Mutating a minibinder against holo-[acyl-carrier-protein] synthase

The chemical problem at this site is how to cover a largely helical surface where small nonpolar side chains lie among arginines and an aspartate. A binder has to bury the greasy parts without stranding the charges. The target is an actinomycete holo-[acyl-carrier-protein] synthase, the enzyme that attaches phosphopantetheine to acyl carrier proteins.

Target sequence: MIIGHGVDIVDIASFAAQLAAPGSRFGDVFTARERAESVRRANPDASFAARWAAKEAAVKAWCQACAPAAPPLAPDQLDWSHLGVITDRWGRPQLSITGDLAAALNSLTDRWGPVRWHLSLSHDGPLALASVVMSADTPPGFRVDNT

Starting binder, 94 residues: GKTKRKARRVIKRYLRKLRRALDRGASKAALIKILNDMTAEVAATLGIDVDHAEAKVSPAKEYVENDLADSDDELLEVTEAFFLYAVEKLGPDD

Co-folded model of the target and the binder:
Amino acid sequence: MIIGHGVDIVDIASFAAQLAAPGSRFGDVFTARERAESVRRANPDASFAARWAAKEAAVKAWCQACAPAAPPLAPDQLDWSHLGVITDRWGRPQLSITGDLAAALNSLTDRWGPVRWHLSLSHDGPLALASVVMSADTPPGFRVDNT
Amino acid sequence: GKTKRKARRVIKRYLRKLRRALDRGASKAALIKILNDMTAEVAATLGIDVDHAEAKVSPAKEYVENDLADSDDELLEVTEAFFLYAVEKLGPDD
Repeated sequence: MIIGHGVDIVDIASFAAQLAAPGSRFGDVFTARERAESVRRANPDASFAARWAAKEAAVKAWCQACAPAAPPLAPDQLDWSHLGVITDRWGRPQLSITGDLAAALNSLTDRWGPVRWHLSLSHDGPLALASVVMSADTPPGFRVDNT
Repeated sequence: GKTKRKARRVIKRYLRKLRRALDRGASKAALIKILNDMTAEVAATLGIDVDHAEAKVSPAKEYVENDLADSDDELLEVTEAFFLYAVEKLGPDD
């Protein structure tokens, strides 16, 4: 069962300029491992942009899965580095969720049981794109509201 | 250009120094000192503020402090990648 979906598109050059701006702390949204993976790519700027798009798409999917309730953390309360994008040994992107965000997700797992994240990244020309789907198998004790 | 090539040679020299320190089992403090010296010399070679270089390459020190590398080879590869990226982004055009 799909419980949330988020999509985000990032202009690669604009994002690269934000990261490179003197005094910018925007790079702090990435862990050291995320940064290492991106700087080793053939196109580091596209990799950084795609990972940022993935973080934004994940928050959108999470907000949708929380509906009709508000998400327990507002976007300006997030530590974006706790919403990590890492690759496995075959280069497949995965979400790595830690810290306060992991704790906030417990309300969804109480409601839905185990939640799964599905992430896809792409870039072409000036744009990077990410799609995130959240799914649950079947919540225990499913109830139909007859009001 | 010539400045970026000079900075890349500095990087190679420090990577050899870092390799030798790793082979000797140097402490984290000794490895961090090598990375700090490397950052300062690369910044000087590029003619930039050391704080600008630090912003791009500080994750290499985090790899040492937090044992993020799976091997000495990975630590060297990651360190090289951060510094080469910093040269490309912060070095003079051309």

The binder meets the target mainly through its third and fourth helices. All structures and binding outcomes here are computed predictions, not measurements.

Design 1. K6R changes a lysine in binder helix 1 that has no lasting contact with the target. All told, the variant is predicted to bind about as well as the starting design. The arginine finds no partner either, and K6 stays.

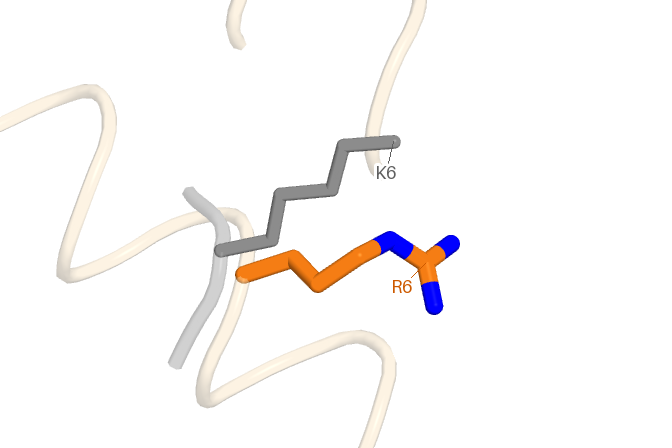
K6R is shown with the old side chain gray and the new one orange; target residues, blue in other close-ups, are too distant to draw. The close-ups each come from a single predicted structure, whose polar contacts are dashed; the text follows the consensus of the predictions, so the two can differ.

Design 2. E62K reverses the charge of a helix 3 glutamate that rests against target A32. Predicted binding is far weaker than in the best design so far. No reliable bound arrangement emerges, perhaps because a positive charge is unwelcome near target R33 and R35.

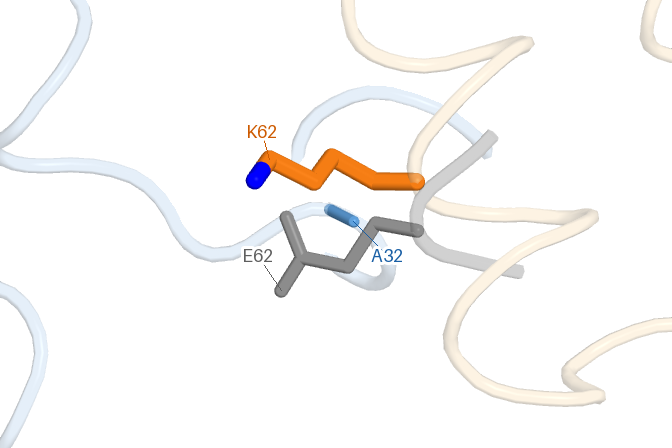
E62K is shown with target A32.

Design 3. V78I enlarges a helix 4 valine that touches target A36. What follows for modelled binding is essentially no net effect. Isoleucine meets the same alanine, so the extra carbon seems to fit without adding anything useful.

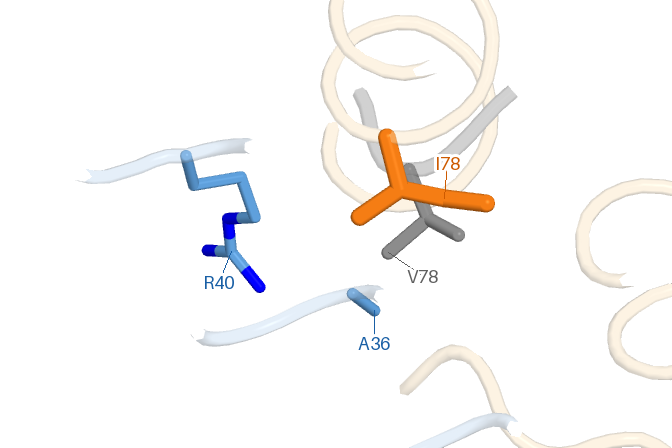
V78I is shown with target A36 and R40.

Design 4. Y85V replaces a helix 4 tyrosine that lies against target V39, P44 and F48 and hydrogen-bonds to D45. The computed affinity drops sharply, and the binder can no longer be placed with confidence. Valine presumably cannot span that nonpolar patch, and it has no hydroxyl for the aspartate.

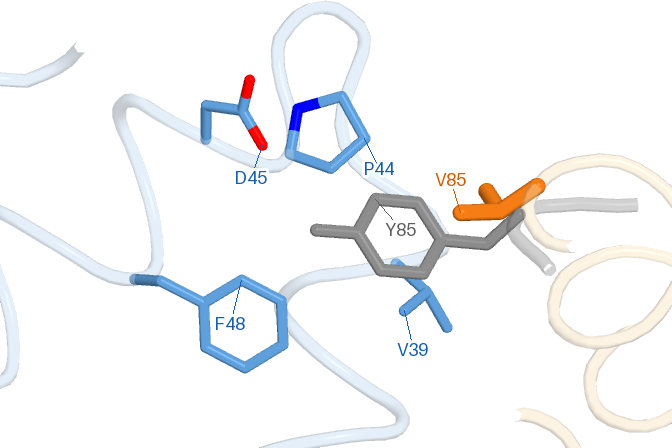
Y85V is shown with target V39, P44, D45 and F48.

Design 5. A55V/Y85A changes a helix 3 alanine that grazes target R35, along with the same tyrosine. The variant is expected to bind much worse, and it has no well-defined complex. Losing the ring could suffice, given Y85V, but the effect of A55V cannot be separated.

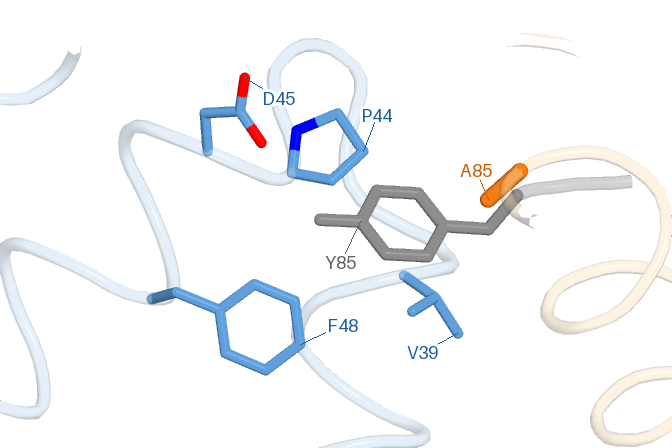
Y85A is laid onto the earlier design's pose, with target V39, P44, D45 and F48.

Design 6. V42I/A44D alters helix 2, where neither residue steadily touches the target. All told, the predicted binding is much the same. The new side chains also stay out of the interface, which probably explains why the added charge matters little.

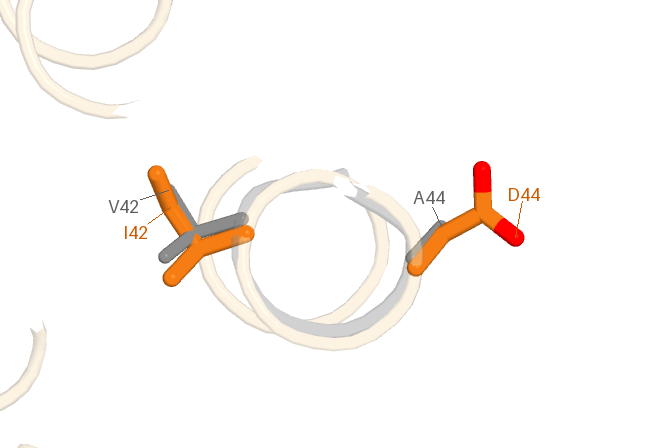
V42I/A44D is shown, with no target residue near enough to draw.

Design 7. F82L replaces a helix 4 phenylalanine that contacts target R35, A36 and V39. Modelled binding is far stronger than in the best design so far, and F82L is carried forward. Leucine touches only V39, so its own contacts do not explain the gain. Possibly the bulkier ring keeps the neighbouring residues from settling against the target.

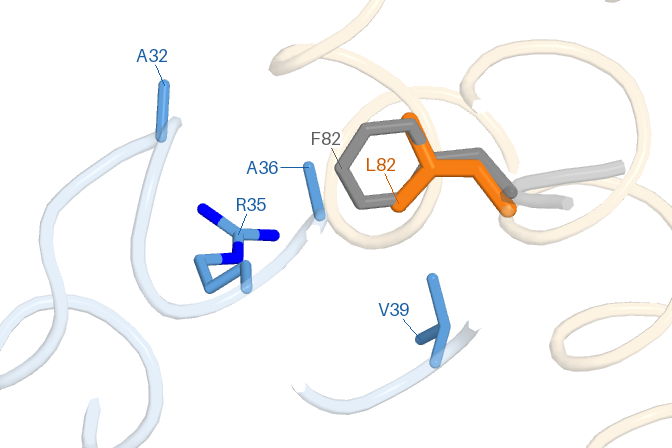
F82L is shown with target A32, R35, A36 and V39.

Design 8. L82E puts a carboxylate in place of that leucine beside target V39. What follows is a large predicted loss of binding. Glutamate only brushes V39, and the backbone hydrogen bond from binder A55 to target R35 disappears. A charge is costly to strip of water, and a valine neighbour likely offers nothing in return.

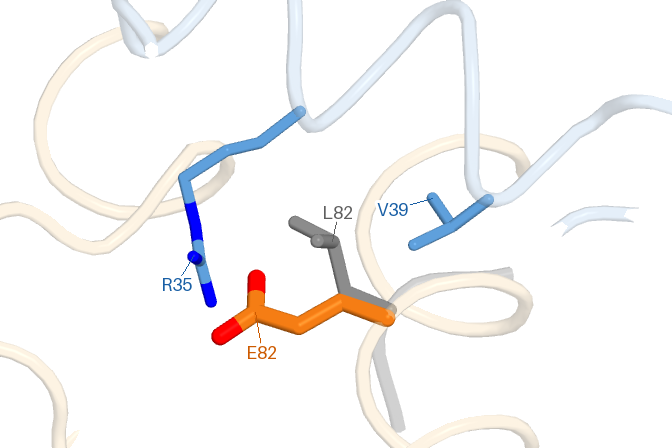
L82E is shown with target R35 and V39.

Design 9. Y63Q/E77P replaces a helix 3 tyrosine lying across target A32, R33 and A36, and a helix 4 glutamate salt-bridged to target R40. The computed affinity falls steeply, leaving no trustworthy binding geometry. Either mutation could be responsible, since glutamine lacks the broad ring, while proline removes the charge and may distort the helix.

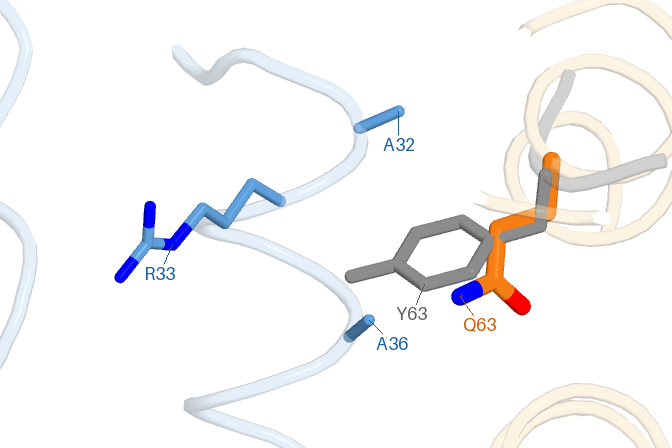
Y63Q is shown with target A32, R33 and A36.

Design 10. K56M/D73E changes a helix 3 lysine that hydrogen-bonds to the backbone of target L19, and a helix 4 aspartate with no regular target partner. The variant is expected to bind better, and both mutations join F82L. The backbone of M56 hydrogen-bonds to target R35, binder L68 now leans on target R33, and E73 stays off the interface. This suggests a small reseating of the binder, though neither mutation can be credited alone.

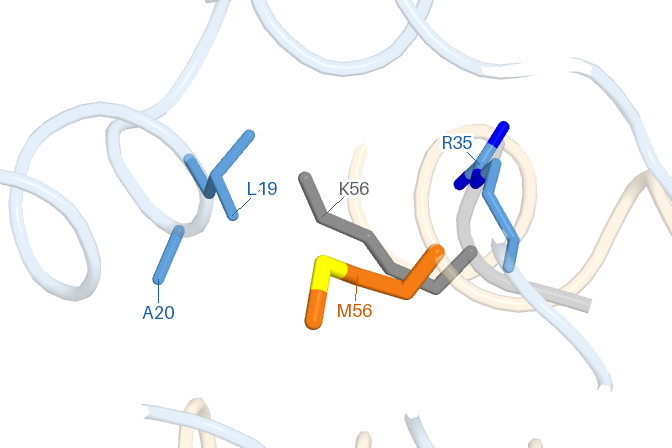
K56M is shown with target L19, A20 and R35.

Design 11. Y63D puts a short acid in place of the tyrosine covering target A32, R33 and A36. All told, the variant is predicted to bind far more weakly. Aspartate makes no lasting contact, and packing is also lost between binder H52 and target A21 and between binder L68 and target R33. Covering this surface apparently matters more than offering the arginine an opposite charge.

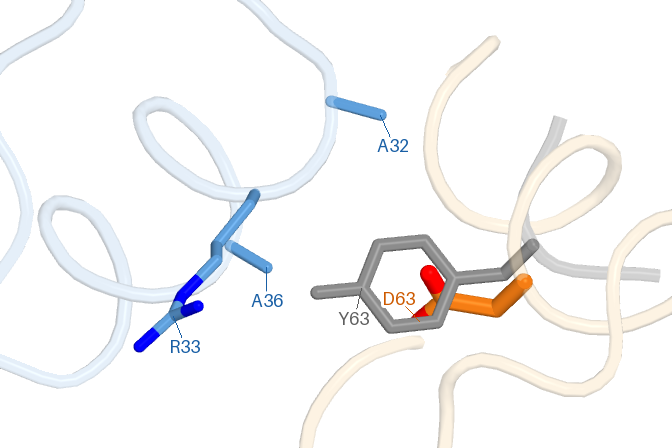
Y63D is shown with target A32, R33 and A36.

Design 12. P59V/Y85N replaces a helix 3 proline seated against target A32 and R35, and the tyrosine at target V39, P44, D45 and F48. Computed binding is much weaker than in the best design so far, with no convincing complex. Asparagine can hydrogen-bond but probably lacks the necessary reach and nonpolar surface. The share due to P59V is unknown.

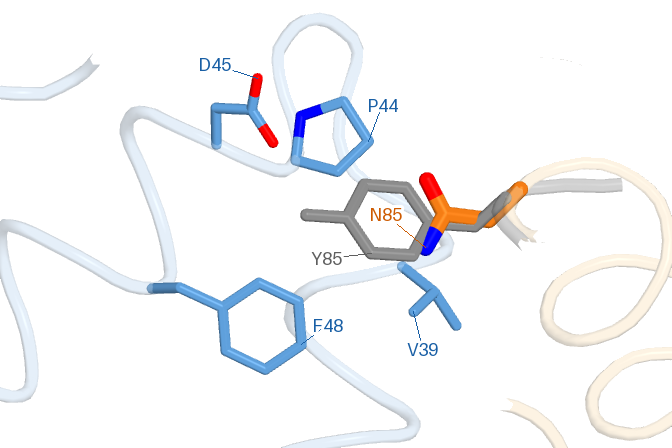
Y85N is shown with target V39, P44, D45 and F48.

Design 13. L68A/E77D shortens a loop leucine that meets target R33 through packing and a backbone hydrogen bond, and a glutamate that by now only skims target R40. The predicted result is little net change. A68 loses its hold on R33, while D77 still skims R40. The loop contacts therefore look dispensable, at least in this pairing.

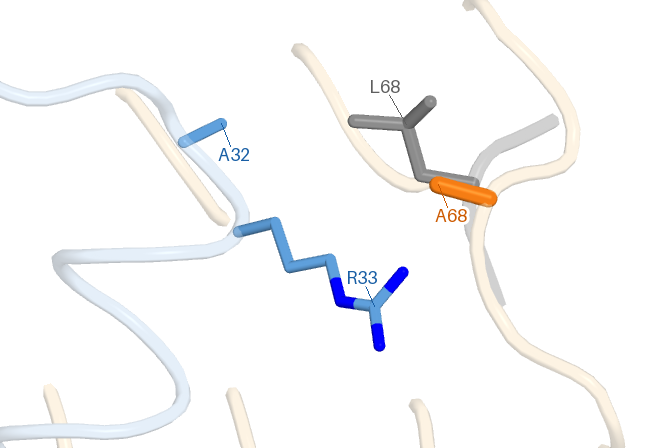
L68A is shown with target A32 and R33.

Design 14. Y85I puts a branched aliphatic residue where tyrosine covers target V39, P44 and F48 and bonds to D45. The modelled affinity decreases greatly, and the binder's placement becomes uncertain. As with valine, hydrophobicity alone seems a poor substitute for a flat ring tipped with a hydroxyl.

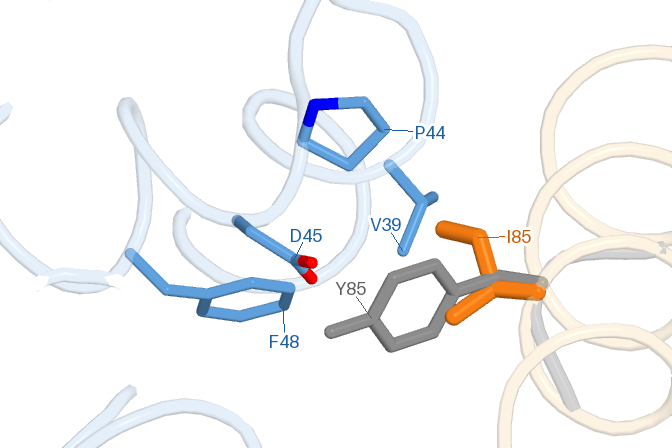
Y85I is laid onto the earlier design's pose, with target V39, P44, D45 and F48.

Design 15. E62Y exchanges the glutamate beside target A32 for a neutral aromatic residue. The variant is expected to bind worse. Tyrosine still touches A32, but binder V78 loses its contact with target R40. The loss is milder than with lysine, which fits a preference for negative charge near the target's arginines, although bulk may also contribute.

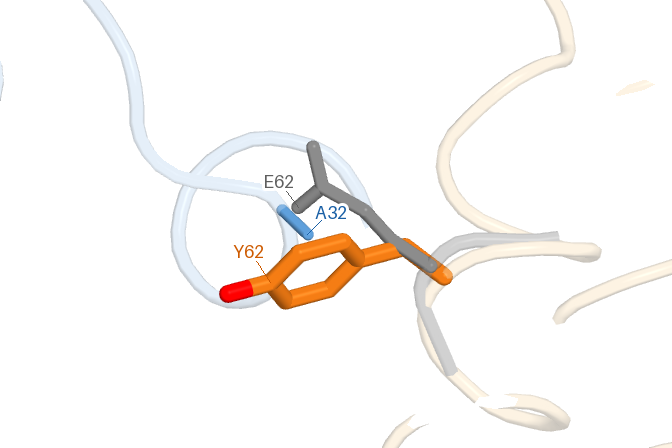
E62Y is shown with target A32.

Design 16. E74D shortens a helix 4 glutamate that forms a salt bridge with target R40. All told, predicted binding is about unchanged. Aspartate keeps the bridge and adds a backbone hydrogen bond to R40 without evident benefit, so either acid seems to serve.

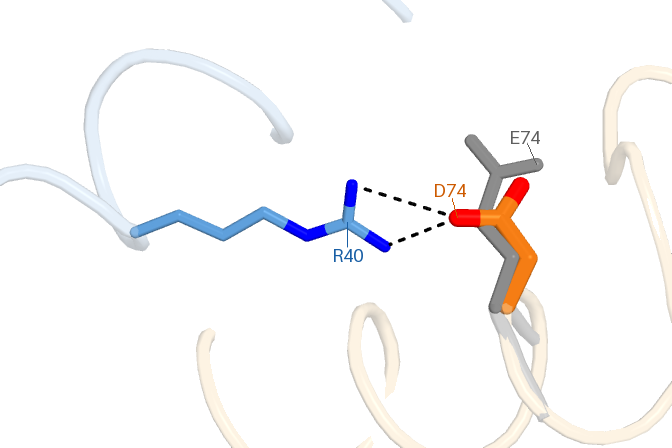
E74D is shown with target R40.

Design 17. A81L enlarges a helix 4 alanine that sits against target V39 and R40. Modelled binding is about as strong as in the best design so far. Leucine keeps the same partners while binder V78 loses touch with R40, so the added bulk may simply trade one contact for another.

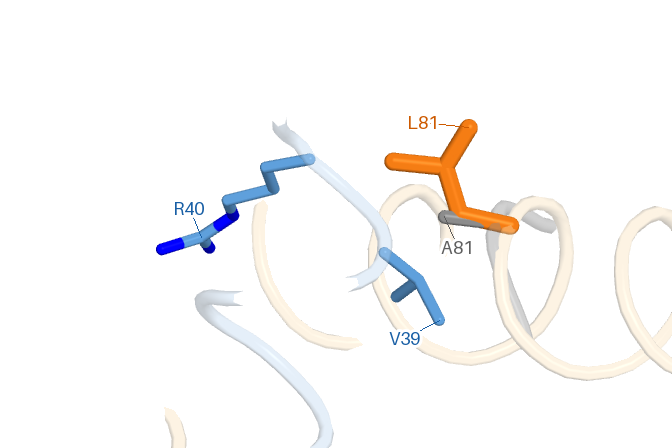
A81L is shown with target V39 and R40.

The best design overall is design 10, which carries K56M/D73E/F82L. Its interface is modelled with confidence, and it is predicted to bind far better than the starting binder.

Final sequence: GKTKRKARRVIKRYLRKLRRALDRGASKAALIKILNDMTAEVAATLGIDVDHAEAMVSPAKEYVENDLADSDEELLEVTEALFLYAVEKLGPDD

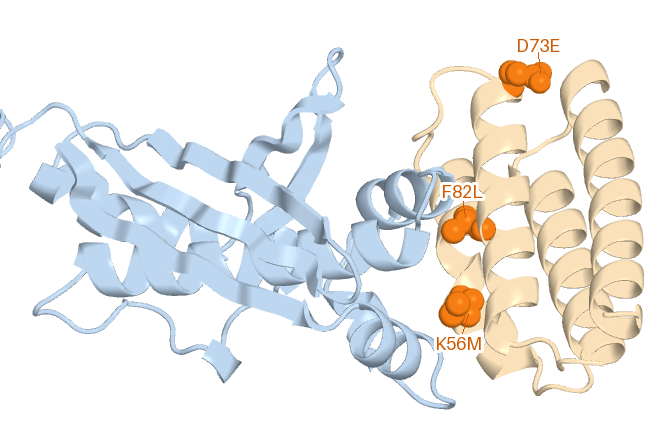
The final complex is shown with the target pale blue, the binder pale orange and the K56M/D73E/F82L side chains as orange spheres.

For this target, the predictions favor a binder anchored by tyrosines: Y63 across target A32, R33 and A36, and Y85 against V39, P44 and F48 with a hydrogen bond to D45. Binder position 82, beside target V39, does far better with leucine than with phenylalanine or glutamate. Position 62 prefers glutamate to tyrosine or lysine, and M56 and E73 are favored as a pair.

Around this core, binder E74 and K89 form salt bridges with target R40 and D45 respectively. Binder P59 and the backbone at 55 and 56 meet target R35, while binder H52 and L90 reach the region around target A20. Most of these contacts are not tested on their own. The predictions tolerate either acid at binder position 74 and a larger aliphatic residue at 78 or 81. They argue against shrinking either tyrosine, putting a positive charge at 62, or placing a bulky ring or an acid at 82.